Side-chain replacements in a minibinder against a hydrogenase maturation protease

The target is the hydrogenase maturation protease from Clostridium tarantellae.

Target sequence: MEALIMIKVFGMGDFSLGDDSIGARTIEYLKDEIENLSQTVKVIIGSREEKNYFEEINKDDFIIIVDSGSFGKKIGGITNISLVQCDNLINGNYNLEKESFINVLRKDYRHIKGVLIAIEVMNIQKQAHLSIEIQKCFDKICKRVLDIIKYLVKISS

Starting binder sequence: MFDFDDFDFAIAVYFFLLMRAQKNPDLTPEELEELMEEFVEKYGPGRNYKVDYKFDRDKDGDFELDLKIEEIDEQ

In silico complex, binder last:
């Protein structure tokens, strides 16, 4: 008898800040497909209005965080990095920076292991909708993110 | 899906090794290196790269894995 090691997929973002919400919207769209990959895979949508989602993370869980980012790629481009590598991102140019999910993880939950899938966005705007630029490539973003997650789940089996 | 860039392959190796170290609390650094070499041989994209890693496990079984993969210029 052995404990199941879970993979928790977090879709992060602020739904009131336009493209900042791309991670949450992508994972919300993909939720059923992601959870159907394995009984060891669960999706969590992280919005500002949700309770403390750190309660969803057990000691031995691995996490995949899908969030917006600014890495100098074309809009909708994907960057994959480890959580350890995220420690160097604090030097980046985030204009609407608040205490983010990743900052809390790296400050207070350093034992948790995982990766970030960052979706390139240009500007964060106060609006309830994704920008037209992101909407045009939303299907491509979802397909690419799902492919990455499928692969990570496959190699973890 | 097969169209790896350096980050995608490095992340795949990292995630694979994390899972194996978590599942096997007795995994030694030498065994981890063997697993890494097997993964790279099986799934490696054929680019030249250098893999640097640091693997430490404490007496409670908690571990730290840091992985850096750099593409090596061919020409």
């Amino acid at each position: 008898m052995e404990a199941l090691i879970m993979i928790k997929v977090f879709g992060m973002g602020d739904f009131s800040l336009g493209d900042d919400s791309i991670g949450a919207r992508t994972i919300e769209y993909l939720k059923d497909e992601i959870e159907n990959l394995s009984q060891t895979v669960k999706v969590i949508i992280g919005s500002r209005e949700e309770k403390n989602y750190f309660e969803e993370i057990n000691k031995d869980d691995f996490i995949i965080i899908v969030d917006s980012g600014s890495f100098g790629k074309k809009i909708g481009g994907i960057t994959n990095i480890s959580l350890v590598q995220c420690d160097n991102l604090i030097n980046g140019n985030y204009n609407l920076e608040k205490e983010s999910f990743i900052n809390v993880l790296r400050k207070d939950y350093r034992h948790i292991k995982g990766v970030l899938i960052a979706i390139e966005v240009m500007n964060i705007q106060k609006q309830a909708h994704l920008s037209i630029e992101i909407q045009k490539c939303f299907d491509k973003i979802c397909k690419r993110v799902l492919d990455i997650i499928k692969y990570l789940v496959k190699i973890s089996s | 899906m097969f169209d790896f860039d350096d980050f995608d392959f490095a992340i795949a190796v990292y995630f694979f090794l994390l899972m194996r170290a978590q599942k096997n609390p007795d995994l030694t650094p030498e065994e981890l290196e063997e697993l890494m070499e097997e993964f790279v041989e099986k799934y490696g994209p054929g680019r030249n790269y250098k893999v640097d890693y640091k693997f430490d496990r404490d007496k409670d079984g908690d571990f730290e894995l840091d992985l850096k993969i750099e593409e090596i210029d061919e020409q």

All structures and effects on binding here are computed from a model of the interface, and none is measured.

The first design changes Leu18 to Pro in the binder's first helix. Predicted binding moves sharply downward. Leu18 lies against the target's Phe62 and Lys113, whereas the variant cannot be placed reliably. Proline lacks the amide hydrogen a helix needs, so the damage may lie in the backbone. The starting sequence remains the working design.

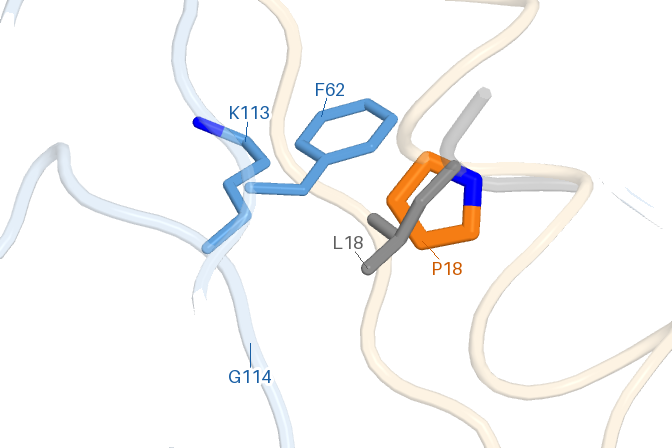
Leu18 to Pro, overlaid on the earlier pose near target Phe62 and Lys113, with the old side chain gray, the new one orange and target residues blue. In every panel, a dashed line is a polar contact in that particular model; some don't hold up in repeat predictions, and the text doesn't count them.

The next design pairs Ala12 to Val in the first helix with Phe63 to Gln in the second strand. Its modelled grip is far looser than before. Ala12 meets the target's Tyr151, while Phe63 rests on target Lys113 and hydrogen bonds to it through its own backbone. No dependable complex emerges, so crowding by valine and loss of the aromatic ring are both possible causes.

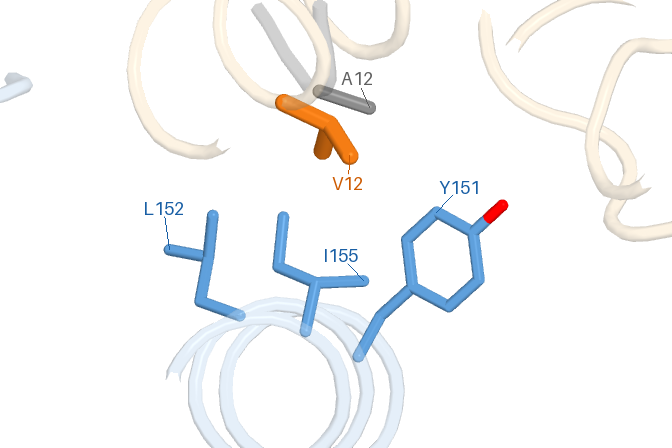
Ala12 to Val beside target Tyr151, Leu152 and Ile155.

Changing Ile11 to Ala in the first helix should make binding weaker, according to the prediction. Isoleucine covers the target's Asn80, Ile81, Ser82 and Val115, and the variant's position is uncertain. A methyl group may cover too little of that surface, at least in this sequence.

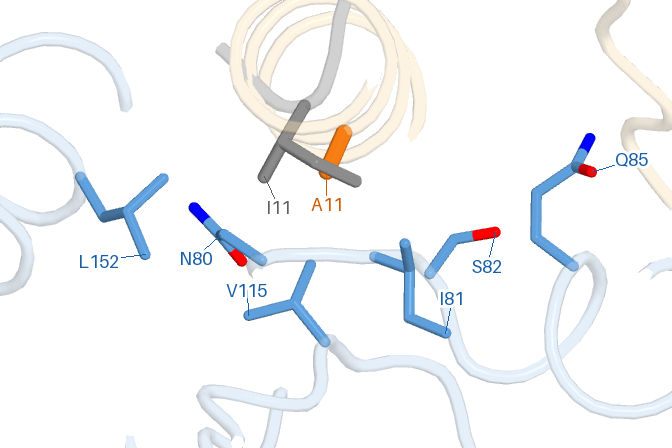
Ile11 to Ala near target Asn80, Ile81, Ser82 and Val115.

With Asp3 changed to Glu in the opening loop, the binder's hold is expected to stay about the same. Either acid only grazes the target's Arg144. Binder Phe7 gains contact with target Asn80 and Ile81 without evident benefit, and the replacement is not kept.

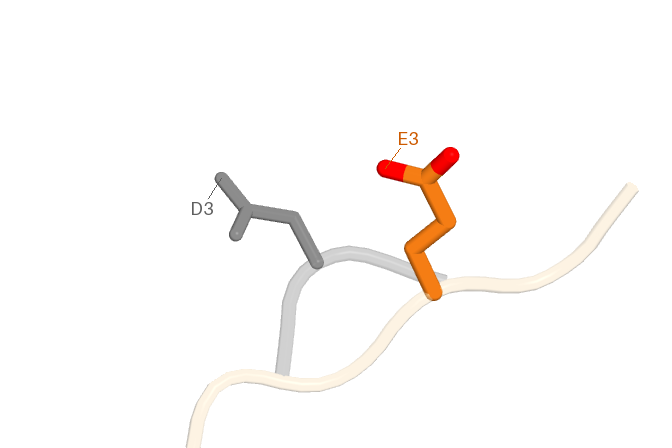
Asp3 to Glu, with no target residue near enough to draw.

Between the working design and one with Leu18 to Ala and Gln22 to Lys, both in the first helix, the better predicted binder is the variant. Ala18 still touches the target's Phe62 but no longer reaches its Lys113. Lys22 gives up glutamine's contact with target Ile5 and hydrogen bond to target Asp60, and lies along the target's Asp60, Phe62 and Lys113. Binder Phe15 also reaches target Ser156. The smaller residue may let the helix settle, and a positive charge may suit the nearby acid, but neither replacement can be credited alone. Both enter the working design.

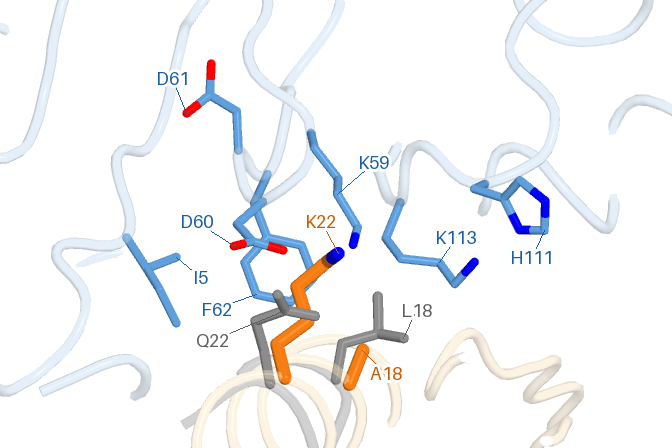
Leu18 to Ala and Gln22 to Lys among target Ile5, Asp60, Phe62 and Lys113.

For Phe4 to Tyr in the opening loop together with Ala18 to Phe in the first helix, the computed direction of binding is steeply downward. Phe4 sits against the target's Ile148 and Tyr151, and Ala18 against its Phe62. The variant has no trustworthy bound arrangement. A ring at position 18 may be too bulky where leucine and alanine fit, or the new hydroxyl at position 4 may be poorly accommodated.

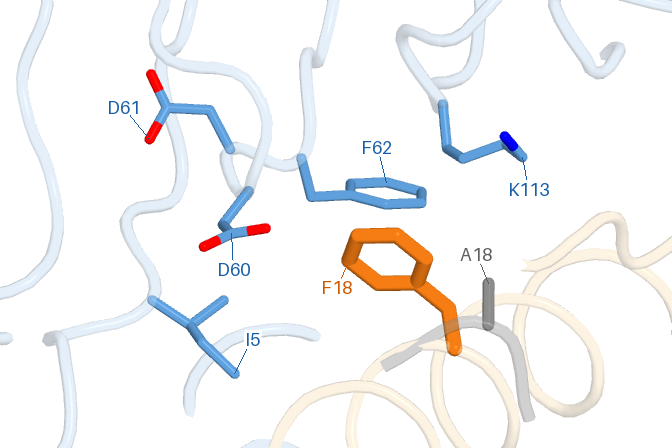
Ala18 to Phe near target Asp60, Phe62 and Lys113.

The design with Phe2 to Met in the loop and Phe15 to Asn in the first helix has a predicted grip much looser than before. Phe2 leans on the target's Asp147 and Tyr151, and Phe15 fills a largely hydrophobic patch formed by target Ile7, Phe62, Leu152, Ile155 and Ser156. The model cannot settle where the variant sits. A small polar amide in that patch seems the likelier cause, though it is not tested alone.

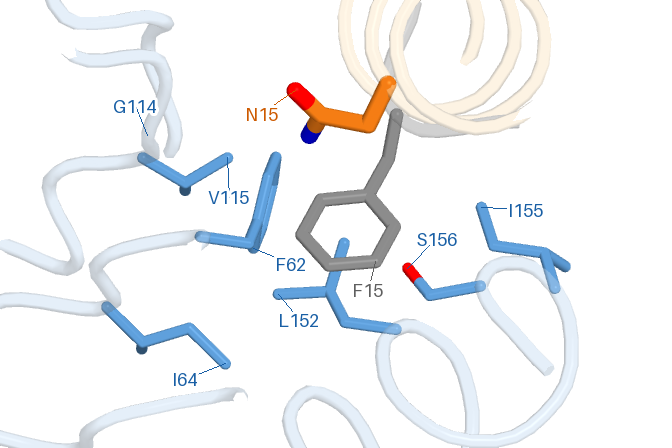
Phe15 to Asn facing target Phe62, Leu152, Ile155 and Ser156.

Introducing Met19 to Ile in the first helix should leave modelled binding little different. The shorter, branched side chain keeps the target's Phe62 and Ser156 but loses its Ile5 and Ile7, while binder Asp66 picks up target Val84. Methionine's full reach appears dispensable, although the working design retains it.

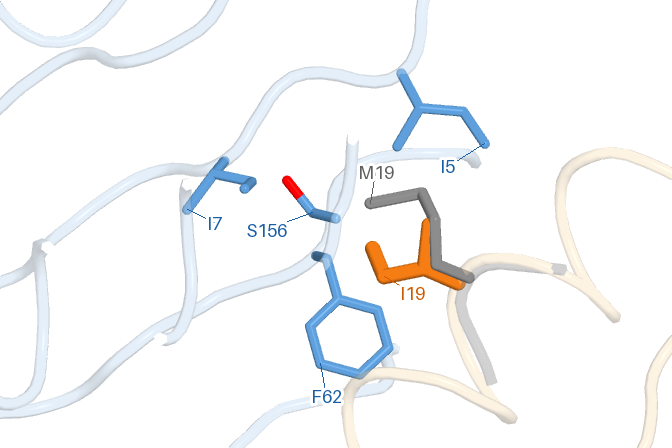
Met19 to Ile with target Ile5, Ile7, Phe62 and Ser156.

With Phe2 changed to Ile in the loop, the binder's computed hold stays roughly level. Isoleucine keeps the contact with target Asp147 and loses the one with target Tyr151. A ring seems unnecessary here, which adds to the suspicion that Phe15 to Asn drives the earlier loss. Phe2 stays.

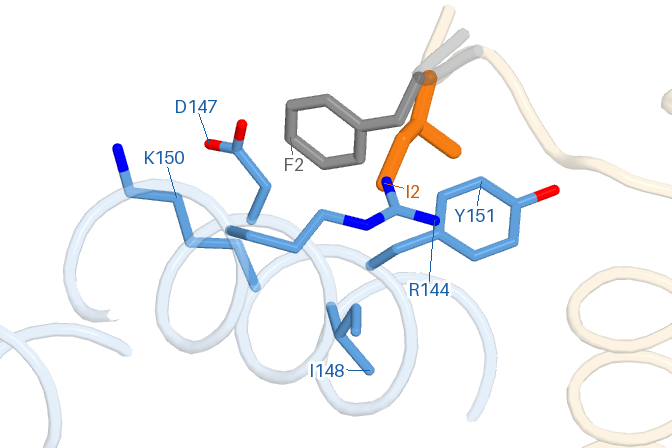
Phe2 to Ile near target Arg144, Asp147 and Tyr151.

Of the working design and one carrying Asp5 to Lys in the loop and Ile11 to Ala in the first helix, neither is predicted to bind clearly better. Position 5 makes no lasting target contact with either charge. Ala11 keeps the target's Asn80 and Ile81 but loses its Ser82 and Val115. Binder Tyr14 trades target Val115 for Val84, binder Phe15 takes up that Val115, and binder Lys22 forms a salt bridge with target Asp60. These adjustments may explain why alanine is tolerated now, though the effect of Lys5 cannot be separated from that of the changed background. Neither replacement is kept.

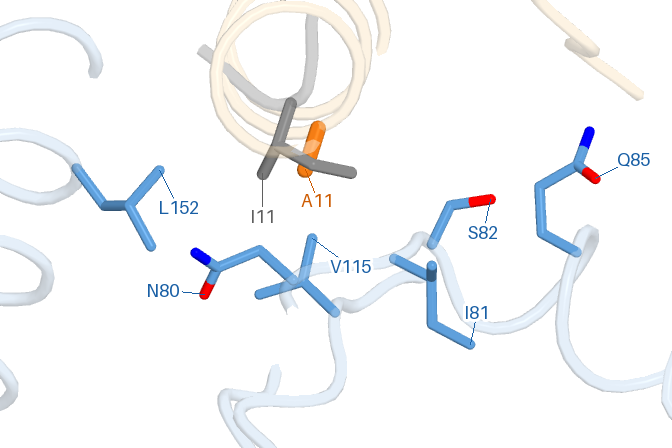
Ile11 to Ala alongside target Asn80, Ile81, Ser82 and Val115.

Phe15 to Arg and Arg20 to Tyr, both in the first helix, send predicted binding far downward. Phe15 occupies the patch around target Phe62 and Leu152, and Arg20 hydrogen bonds to the backbone of target Ser157. The variant finds no convincing placement. Burying a charge among nonpolar side chains is a plausible cause, though Tyr20 may contribute.

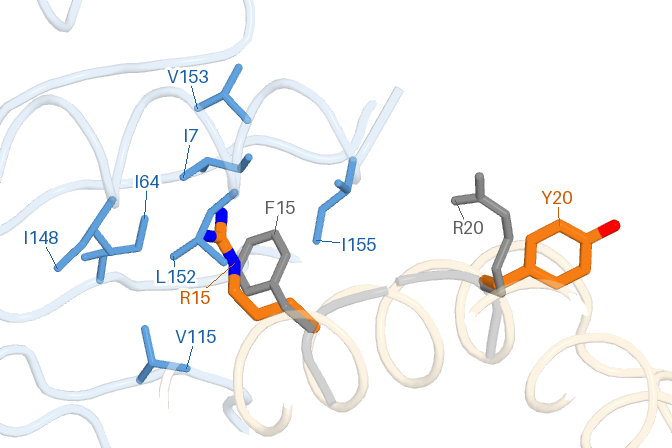
Phe15 to Arg and Arg20 to Tyr, overlaid on the earlier pose with target Ile7, Val115, Leu152 and Ile155.

The design with Lys22 to Tyr in the first helix has an expected grip about as tight as before. Tyrosine keeps lysine's neighbours, adds the target's Ile5 and Asp61, and hydrogen bonds to the target backbone at Asp61 and Lys113. Binder Ala18 gains target Lys113, while binder Met19 loses target Ile7. The added contacts bring no clear advantage, perhaps because they only offset the lost charge, and Lys22 stays.

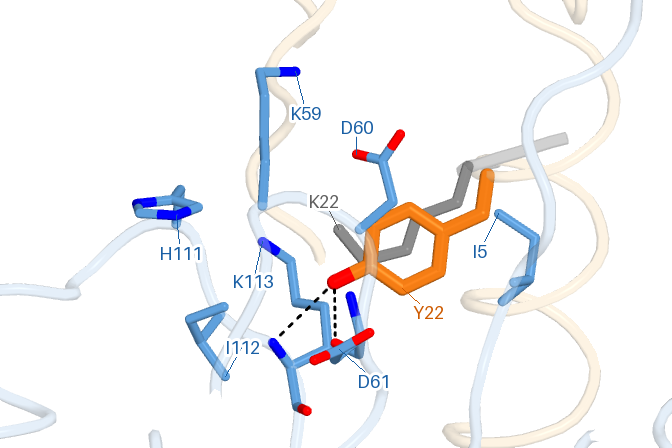
Lys22 to Tyr among target Ile5, Asp60, Asp61 and Lys113.

Adding Tyr14 to Gln and Arg20 to Met to the first helix should make little difference to predicted binding. Tyrosine's packing against the target's Ser82 and Val115 becomes a hydrogen bond to Ser82. Met20 loses arginine's bond to the backbone of target Ser157 and only brushes target Ser156. The binder also shifts, so that its Asp6 replaces its Asp8 in bonding to target Asn80 and Arg144. This rearrangement may compensate for the losses. The working design is unchanged.

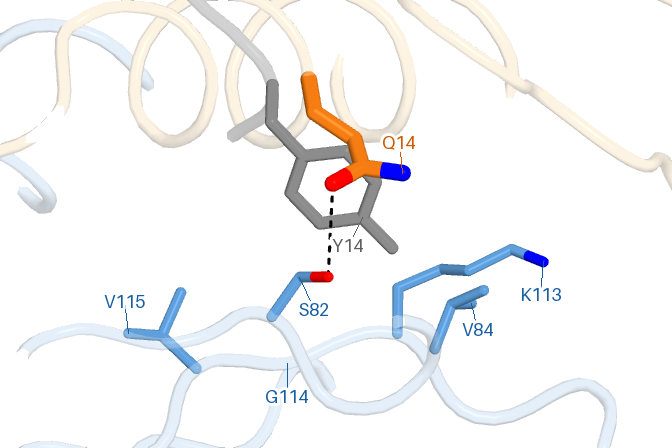
Tyr14 to Gln near target Ser82, Val84 and Val115.

Once Phe15 to Tyr in the first helix and Phe39 to Tyr in the second are present, the binder's hold is predicted to loosen greatly. Both phenylalanines touch the target's Ile155, with Phe15 extending across the hydrophobic patch. The variant's binding geometry is unresolved. Each replacement adds only a hydroxyl, suggesting that at least one site lacks room or a hydrogen bond partner for it.

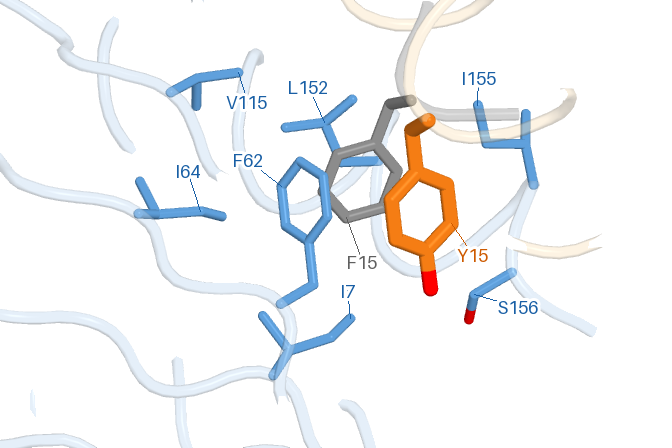
Phe15 to Tyr facing target Ile7, Phe62, Leu152 and Ile155.

Between the working design and one with Tyr43 to Glu in the second helix, the better predicted binder is the variant, by a wide margin. Tyrosine scarcely reaches the target's Tyr151, whereas glutamate hydrogen bonds to it, and a carboxylate is a good acceptor for a phenolic hydroxyl. Binder Ala12 loses contact with that ring. In the binder's loop, Asp6 takes over the salt bridge to target Arg144 from Asp8 and bonds through its backbone to target Asn80. A similar switch accompanies Tyr14 to Gln and Arg20 to Met without a gain, so the bond from Glu43 seems the likelier explanation. Glu43 joins the working design.

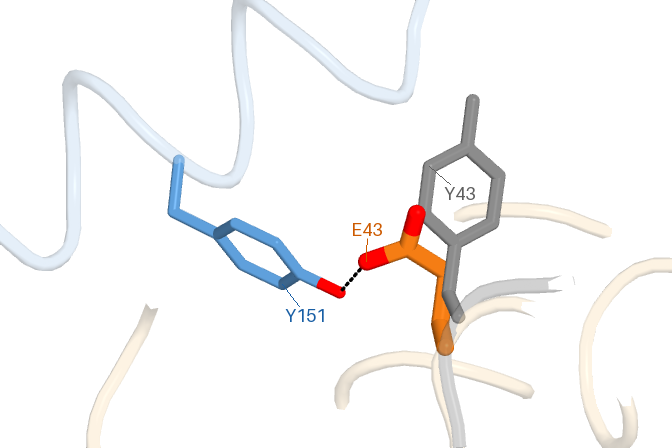
Tyr43 to Glu beside target Tyr151.

For Asp6 to Asn with Asp8 to Tyr, both in the opening loop, computed binding heads strongly downward. Asn6 makes no stable target contact, losing the salt bridge to the target's Arg144 and the bond to its Asn80. Asp8 bonds through its backbone to target Asn80, whereas Tyr8 lies against target Ile148. Binder Phe2 and Asp3 also let go of target Arg144. Removing both acids probably unseats the loop from this arginine, though their separate shares are unknown. Neither replacement is kept.

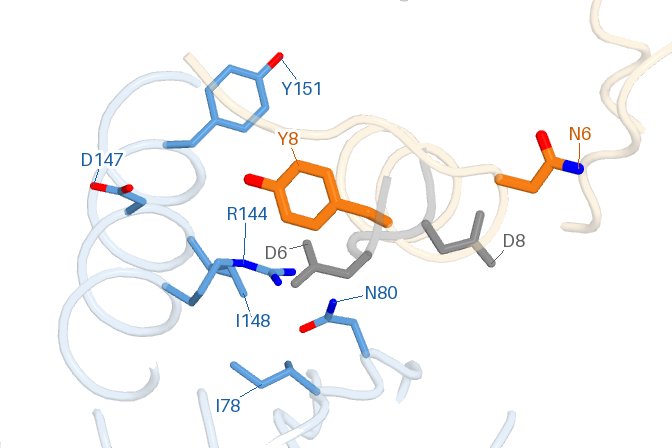
Asp6 to Asn and Asp8 to Tyr near target Asn80, Arg144 and Ile148.

The best design overall carries Leu18 to Ala, Gln22 to Lys and Tyr43 to Glu, and is predicted to bind far better than the start, with a confidently modelled interface.

Final binder sequence: MFDFDDFDFAIAVYFFLAMRAKKNPDLTPEELEELMEEFVEKEGPGRNYKVDYKFDRDKDGDFELDLKIEEIDEQ

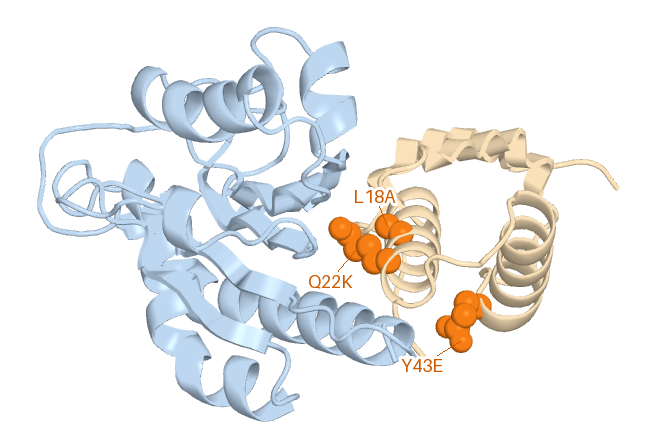
The whole final complex, with the target pale blue, the binder pale orange and side chains that differ from the start as orange spheres.

The predictions favor an unbroken first helix that presents a nonpolar face to the target's Ile7, Phe62, Leu152 and Ile155, with binder Phe15 at its centre and methionine or isoleucine at position 19. Isoleucine is the safer choice at binder position 11, and alanine at 18 works well with lysine or tyrosine at 22. Around this core, they favor Glu43 as a hydrogen bond partner for target Tyr151, and an acidic loop with Asp6 and Asp8 near target Arg144 and Asn80. Binder positions 2, 3, 5, 14 and 20 tolerate some change. The predictions argue against proline at 18 and removing both of those loop acids. On the evidence of paired replacements only, they also discourage polar or charged groups at 15 and a bulky ring at 18, and suggest caution in changing the binder's Phe4, Ala12, Phe39 and Phe63.